An exposed β-strand edge poses a chemical problem: its backbone amides and carbonyls are already satisfied by water, so a binder must replace those hydrogen bonds while also suiting the side chains around them. On the DUF3194 domain-containing protein from Ignisphaera aggregans, the site combines such strands with helices, and mixes greasy residues with charged ones.

The target's sequence: MPGEKNKKYKEFIGLDLKFFSDENIIEIIKIIENSIRNDLNQILGLRSDEYTITVGVEVDEELRISIDLDVKAYLHGKINLYDILDKVIDHAFNTVKIYLKQFTRRNKITNSHSKEYNNFDT

The starting design, a 65-residue minibinder: SNRRRFLLELDAPGGYNDDPDAPPEWVALTVRIVGGRPTVGVELSPNARPLARELERVMRALLAQ

A model of the two together, with the target as the first chain:
Amino acid sequence: MPGEKNKKYKEFIGLDLKFFSDENIIEIIKIIENSIRNDLNQILGLRSDEYTITVGVEVDEELRISIDLDVKAYLHGKINLYDILDKVIDHAFNTVKIYLKQFTRRNKITNSHSKEYNNFDT
Amino acid sequence: SNRRRFLLELDAPGGYNDDPDAPPEWVALTVRIVGGRPTVGVELSPNARPLARELERVMRALLAQ
Repeated sequence: MPGEKNKKYKEFIGLDLKFFSDENIIEIIKIIENSIRNDLNQILGLRSDEYTITVGVEVDEELRISIDLDVKAYLHGKINLYDILDKVIDHAFNTVKIYLKQFTRRNKITNSHSKEYNNFDT
Repeated sequence: SNRRRFLLELDAPGGYNDDPDAPPEWVALTVRIVGGRPTVGVELSPNARPLARELERVMRALLAQ
């Protein structure tokens, strides 16, 4: 049950950024832009001049990715627009997480291995 | 207007800079895309490498394709 105007997700997926490069940061941004553009076009018929996407990527001891989506078009009967925008943003994050799986330590987790990520709920 | 803002935080043990005697390094890249046109801002920690312009240049070139 989302009670906040902005949503925050914290996940522990075991990223190892040893091999992370500037090109990977750029690829994350491209993935997000492509995902949102395709979804807004297919779901709402929007063109690129009818919205603004702001993507932030910060790399330190965490990888922080922010998406700010602002739709400027007038949409008749837009009662569930926020629900649509939330789903569009969630889809972009999920696509990024799939891309990021190549930077996890899954391959070296031994027997009785990974025992996390089963209680993420917010 | 109709605006939504989300933040995803992922753990990254070992981080970007592993020198315990140096101040932490960080890189923050912000891209604003308006009408399909990207505008890039780069922020670095005070001790980070001077790659801000290089990242901006590369991002503009990639998005222009």

All structures and binding changes here are computed, and none is confirmed by measurement. Each mutant is built from the best design so far, the incumbent, and compared with it. Residues belong to the binder unless labelled as the target's.

## Mutant 1: positions 10, 33 and 62

The combination of L10->F, I33->V and L62->I is worth a look, because it is predicted to impair binding. In the incumbent, L10 on the first strand nestles against target I13, L15 and L63. I33 on the second strand meets target E33, and L62 on the helix grazes target I26 and K30. The mutant cannot be placed reliably, so its contacts are unknown. A rigid phenyl ring may fit poorly where leucine sits, but no swap is tested alone. The starting design stays.

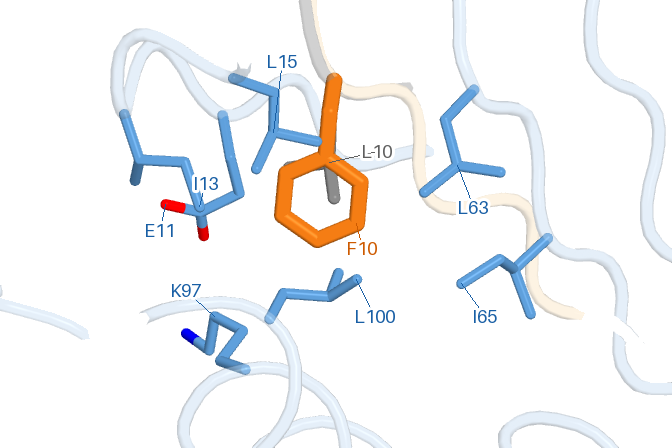
L10->F, with the old side chain in gray, the new one in orange, and target residues including I13, L15 and L63 in blue. Throughout, dashed lines are the polar contacts of just the one model drawn; the description keeps to bonds found in a majority of the models.

## Mutant 2: positions 6, 7 and 8

As for F6->D, L7->Y and L8->I, the modelled binder ends up binding about as well as before. On the first strand, D6 gives up the phenyl ring's contacts with target Y9 and F93 and brings a negative charge near target D86. I8 keeps target F93 but loses target K97, while Y7 reaches further than leucine, to target K5, N6 and R64. Gains may be offsetting losses. None of the swaps is kept.

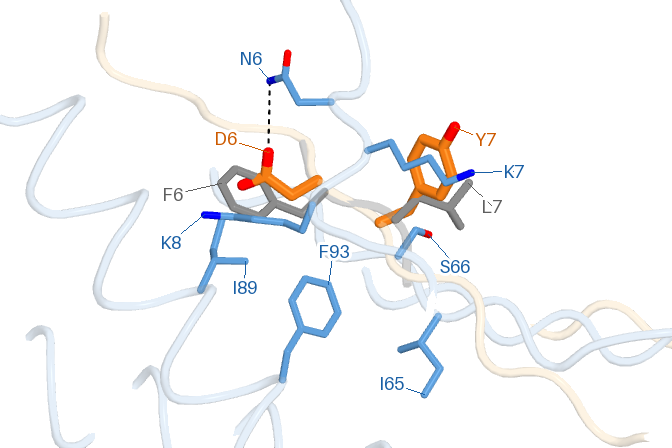
F6->D and L7->Y beside target K7, K8, S66, I89 and F93.

## Mutant 3: positions 2, 5 and 32

For the N2->G, R5->L and R32->V mutant, we'd expect weaker binding than the incumbent's. N2, in the opening loop, touches target L81. R5 lies against target D68, and R32 against target T52, near the like charge of target K72. No dependable model of the new complex emerges. Glycine may loosen the loop, and removing arginines may weaken attraction to nearby acids, but both are conjectures. The incumbent stands.

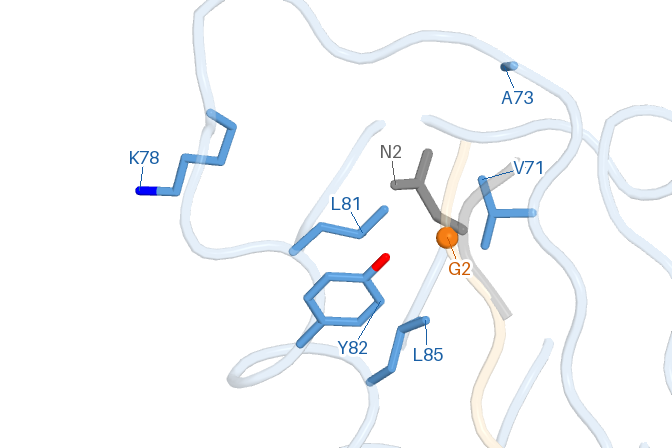
N2->G near target V71, L81 and Y82.

## Mutant 4: positions 7 and 16

Where L7->E and Y16->R are made, predicted affinity climbs. Y16, in a loop, rests on target V59 and makes a backbone hydrogen bond with target D60. R16 loses that bond but spreads across target L17, F20 and V59, hydrogen-bonds to the backbone of target F20, and forms a salt bridge with target D22. Arginine's greasy stem and charged tip plausibly suit this mixed patch. E7 keeps the backbone pairing with target K7 and Y9 while shedding leucine's packing. The swaps share the credit, and both are carried forward.

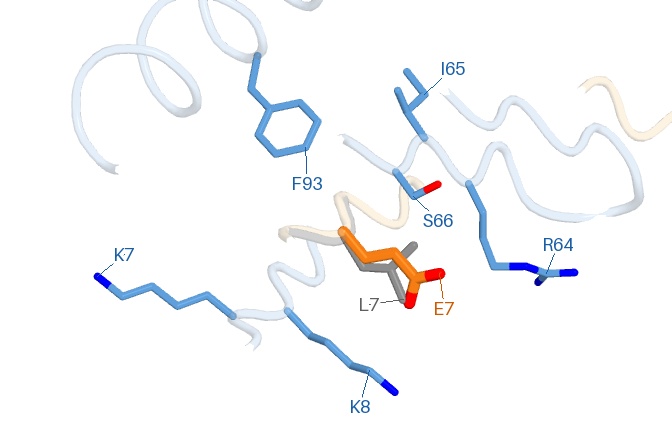
L7->E among target K7, K8, R64 and S66.

## Mutant 5: positions 11, 29 and 33

The sequence containing D11->L, L29->Y and I33->V is predicted to bind more tightly. L11 adds contact with target K10 and removes a negative charge near target E62. The second strand changes backbone partners: position 29 moves from target V57 to V55, and position 33 from target I53 to Y51. This suggests a shift in register, with the strand sliding along its neighbour. E7 also gains a salt bridge with target R64. Any of these effects could contribute, and the whole set enters the incumbent.

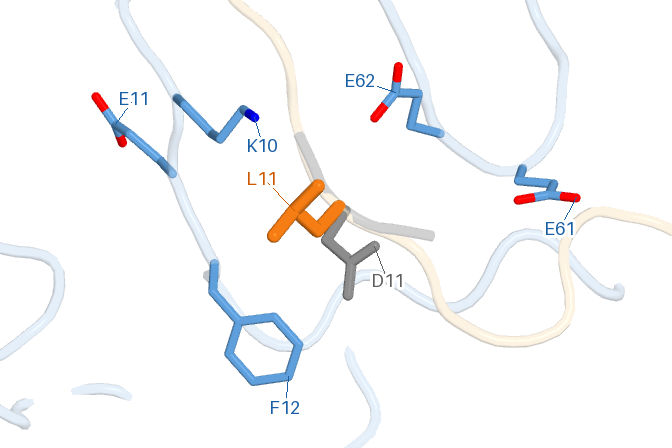
D11->L beside target K10, F12 and E62.

## Mutant 6: positions 10 and 12

With L10->W and A12->D, affinity is expected to decrease sharply. L10 occupies the hydrophobic cluster of target I13, L15 and L63, and A12, in the next loop, touches target L15 and L17. The mutant has no trustworthy placement. A bulky indole could crowd the cluster, and aspartate would pay to shed water beside leucines, so either swap might be responsible. Both are dropped.

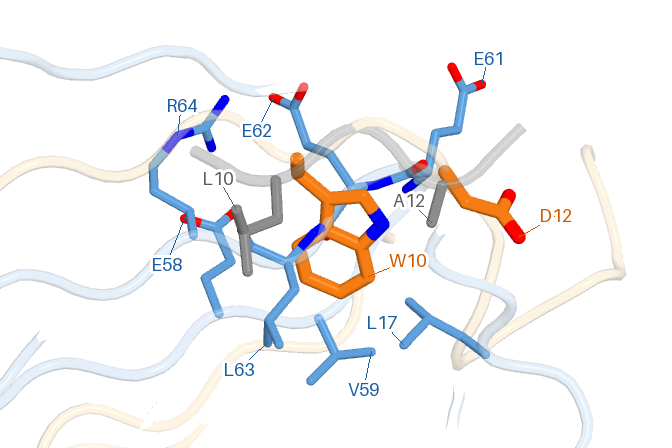
L10->W and A12->D, overlaid on the incumbent's pose, near target L17, V59, E62 and L63.

## Mutant 7: positions 17, 29 and 44

The set N17->R, Y29->L and L44->S is worth a look, because it is predicted to improve binding. In the loop, R17 just brushes target K18, where asparagine has no lasting contact. The restored L29 behaves like the tyrosine, touching target I29 and pairing with target V55, so the shifted register does not need the ring. Position 44, on the third strand, makes no persistent contact with either side chain. These small differences do not explain the gain. The mutant becomes the incumbent.

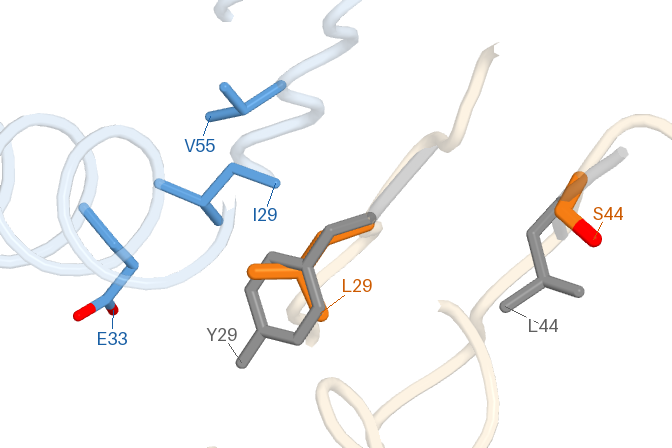
Y29->L and L44->S, shown with target I29, E33 and V55.

## Mutant 8: positions 4, 5 and 51

As for R4->V, R5->V and L51->I, the binder ends up binding worse in the prediction. V4 still pairs with target L69 and touches target Y82 and L85, but cannot replace arginine's salt bridge to target D86. V5 retains backbone pairing, and I51 on the helix meets target D22, I25 and I26 just as leucine does. The lost bridge is a plausible cause, though it is not isolated. The incumbent is unchanged.

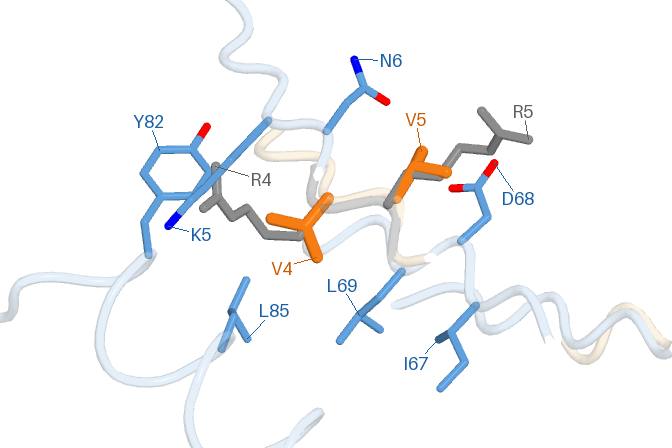
R4->V and R5->V beside target D68, L69, Y82 and L85.

## Mutant 9: positions 51, 62 and 63

For the L51->W, L62->Y and L63->N mutant, we'd expect binding to be much weaker than the incumbent's. All three swaps lie on the helix. W51 loses target I26, Y62 leaves target K30 to hydrogen-bond with target N34, and N63 trades a glancing touch on target E33 for a hydrogen bond to target R37. Exposed hydrogen bonds compete with water and often earn little, while replacing the leucines may disturb how the helix packs. The mutant is set aside.

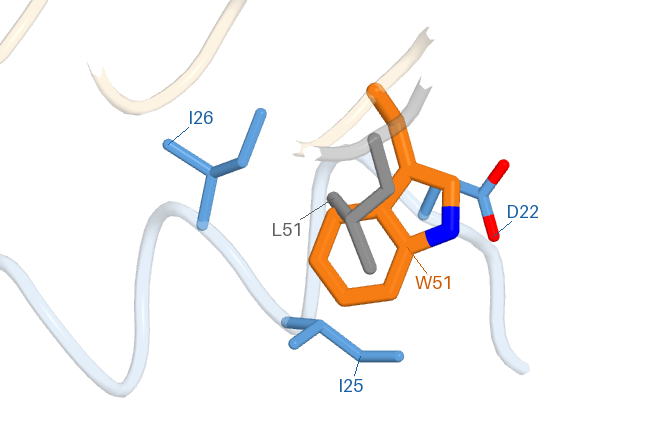
L51->W against target D22, I25 and I26.

## Mutant 10: positions 5, 7 and 32

Where R5->L, E7->P and R32->S are made, computed affinity falls steeply. Positions 5 and 7 disengage, losing their backbone pairing with target K7 and Y9 and the salt bridge from E7 to target R64. S32 finds a hydrogen bond to target T54, and the binder as a whole shifts. Proline lacks an amide hydrogen and distorts strands, which makes it the leading suspect, although positions 5 and 32 also change in the weaker mutant 3. Nothing is carried forward.

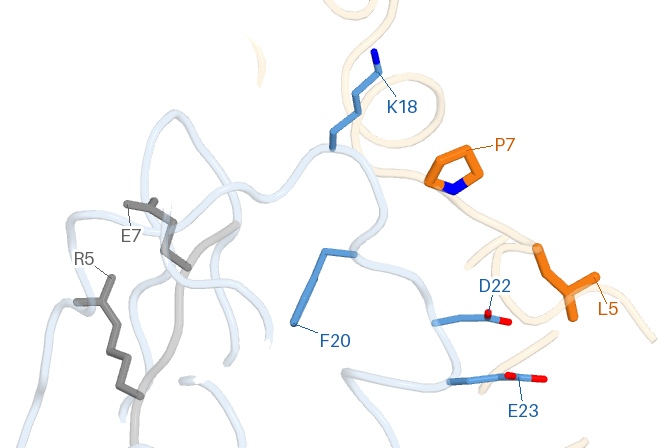
E7->P and R5->L, with the incumbent overlaid on the mutant's pose, near target K18, F20, D22 and E23.

## Mutant 11: positions 8, 17 and 30

The sequence containing L8->S, R17->M and T30->R is predicted to bind far more loosely. In the incumbent, L8 sits among target Y9, E11, F93 and K97, T30 hydrogen-bonds to target T54, and R17 hardly reaches target K18. The new complex is too uncertain to read. Small, polar serine probably cannot supply leucine's packing, and a long arginine may not reproduce threonine's bond. The incumbent remains.

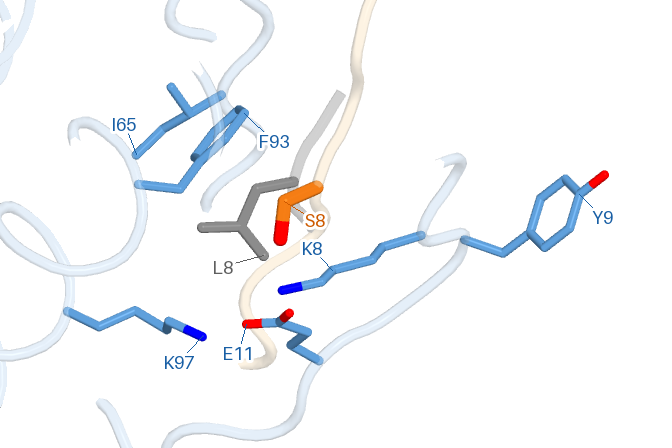
L8->S among target Y9, I65, F93 and K97.

## Mutant 12: positions 3, 10 and 27

With R3->A, L10->P and V27->A, affinity is expected to decrease greatly. The binder adopts a different pose. A3 touches target S66 in place of arginine's salt bridge to target D68, and position 27 switches its pairing from target V57 to V59. P10 loses both the hydrophobic cluster and the backbone bond to target L63, merely skimming target L17. Proline in a paired strand is again a likely contributor, and the swaps are discarded.

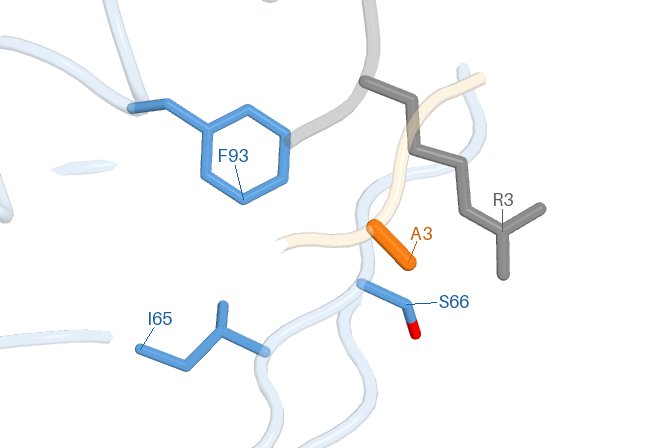
R3->A, with the incumbent overlaid on the mutant's pose, near target I65, S66 and F93.

## Mutant 13: position 11

L11->D is worth a look, because it improves predicted binding. Both residues pair with target E11 and touch target F12, but aspartate also hydrogen-bonds to the backbone of target I13 and G14. A carboxylate can accept bonds from loop amides, as leucine cannot, which probably explains the gain. This reversal suggests that mutant 5 owes its advantage to its other swaps, and shows why grouped changes deserve retesting singly. D11 rejoins the incumbent.

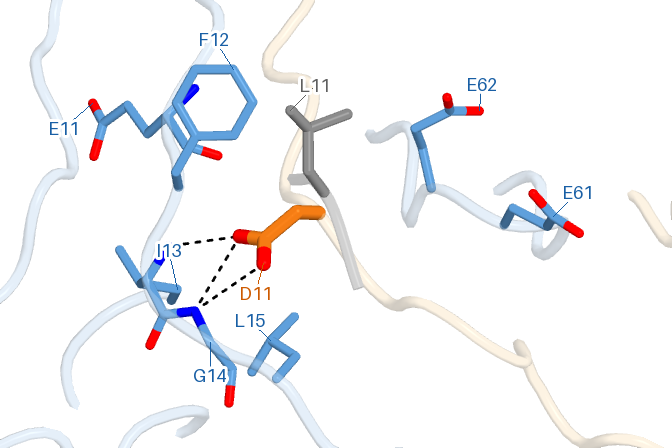
L11->D beside target F12, I13 and G14.

## Mutant 14: position 2

As for N2->H, the modelled binder ends up binding about as well as before. Histidine keeps the backbone bond to target V71 and the contact with target L81, and adds target Y82. An extra touch so near the chain's end may be worth little. N2 stays.

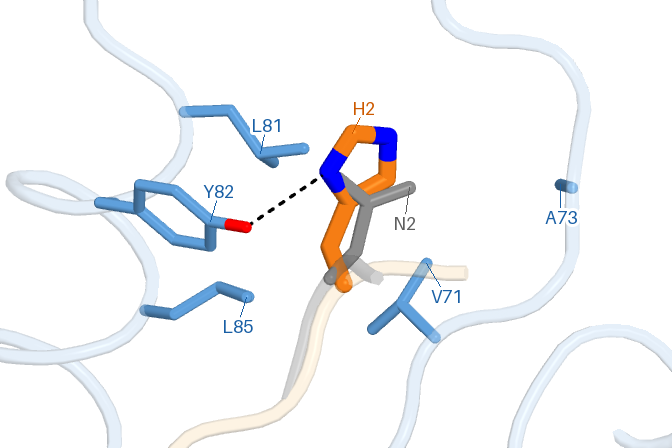
N2->H near target V71, L81 and Y82.

## Mutant 15: position 31

For the V31->L mutant, we'd expect binding on par with the incumbent's. Backbone pairing with target I53 persists, and the longer side chain reaches target E33. A charged neighbour presumably offers leucine little hydrophobic reward. V31 is retained.

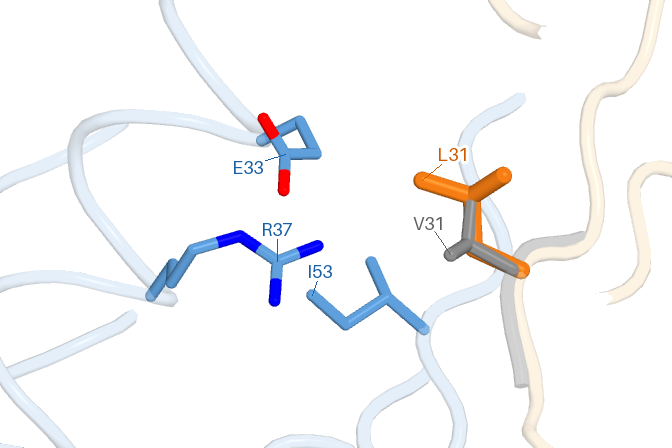
V31->L beside target E33, R37 and I53.

## Mutant 16: position 9

Where E9->R is made, predicted affinity is roughly preserved. E9 forms a salt bridge with target R64 while sitting near the like charge of target E62. R9 reverses the arrangement, bridging to target E62 while facing the positive target K10 and R64. Either charge meets both attraction and repulsion, which may explain the tie, and backbone pairing with target Y9 and E11 survives. The incumbent keeps E9.

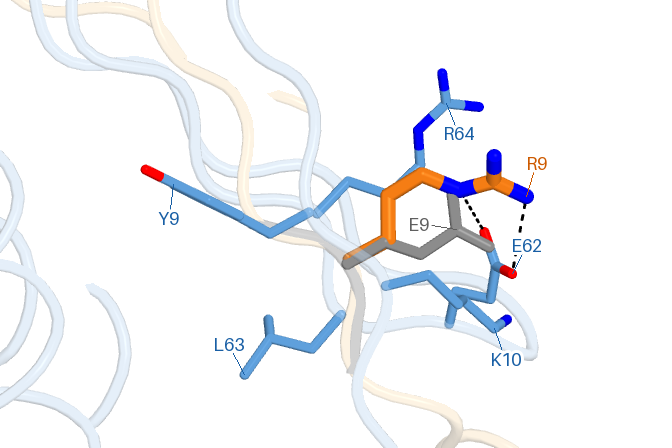
E9->R among target K10, E62 and R64.

## Mutant 17: position 10

The sequence containing L10->E is predicted to bind much more loosely. Glutamate gains hydrogen bonds to the target backbone from F12 through L15 and still pairs with target L63, but no longer packs against it. The new bonds probably fail to repay the cost of burying a charge in a greasy cluster. This lone swap ties the loss to position 10, and leucine stays.

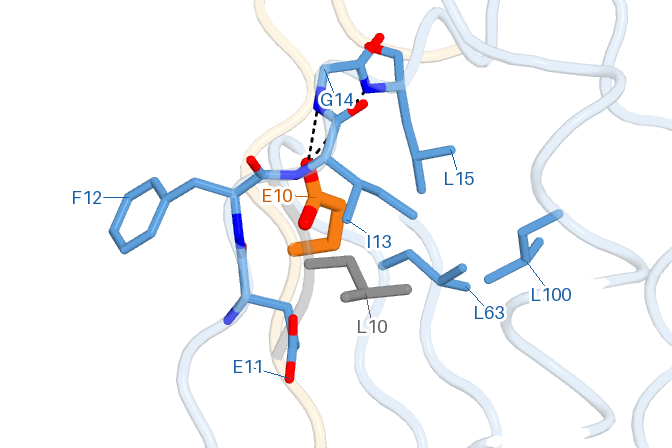
L10->E among target F12, I13, G14, L15 and L63.

## What the target asks of a binder

The best design is mutant 13, predicted to bind far better than the start, with a confidently modelled interface. It carries L7->E, Y16->R, N17->R, I33->V and L44->S.

Its sequence: SNRRRFELELDAPGGRRDDPDAPPEWVALTVRVVGGRPTVGVESSPNARPLARELERVMRALLAQ

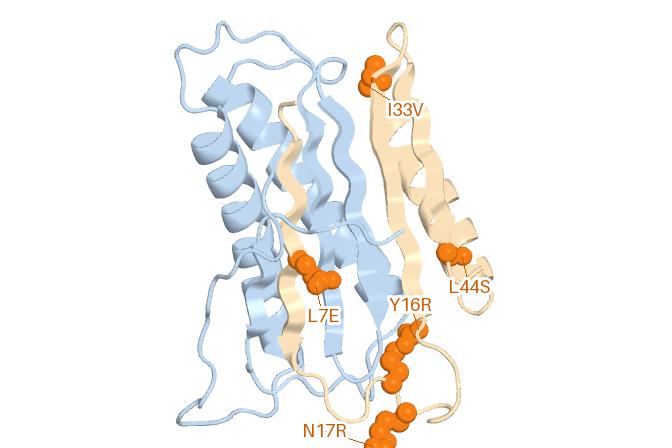
The whole final complex, with the target in pale blue, the binder in pale orange, and side chains that differ from the start as orange spheres.

The predictions favor a binder that completes the target's sheet, with its first strand between the target stretches around Y9 and I65, and its second along target I53 to V59. The clearest side-chain preferences, each isolated by a single swap, are leucine at 10 for the hydrophobic cluster and aspartate at 11 for the backbone of target I13 and G14.

Grouped swaps suggest a hydrophobic residue at 8 against target F93, arginines at 4 and 16 to reach target D86 and D22, and retained leucines on the helix, where L51 meets target I25 and I26. E7, R17, V33 and S44 belong to favored combinations, but their separate worth is unknown. Positions 2, 9 and 31 tolerate histidine, arginine and leucine respectively.

The predictions argue against a negative charge at 10 and, less directly, against aromatic bulk there, a small polar residue at 8, and proline in the first strand. They also discourage trading hydrophobic packing for extra hydrogen bonds.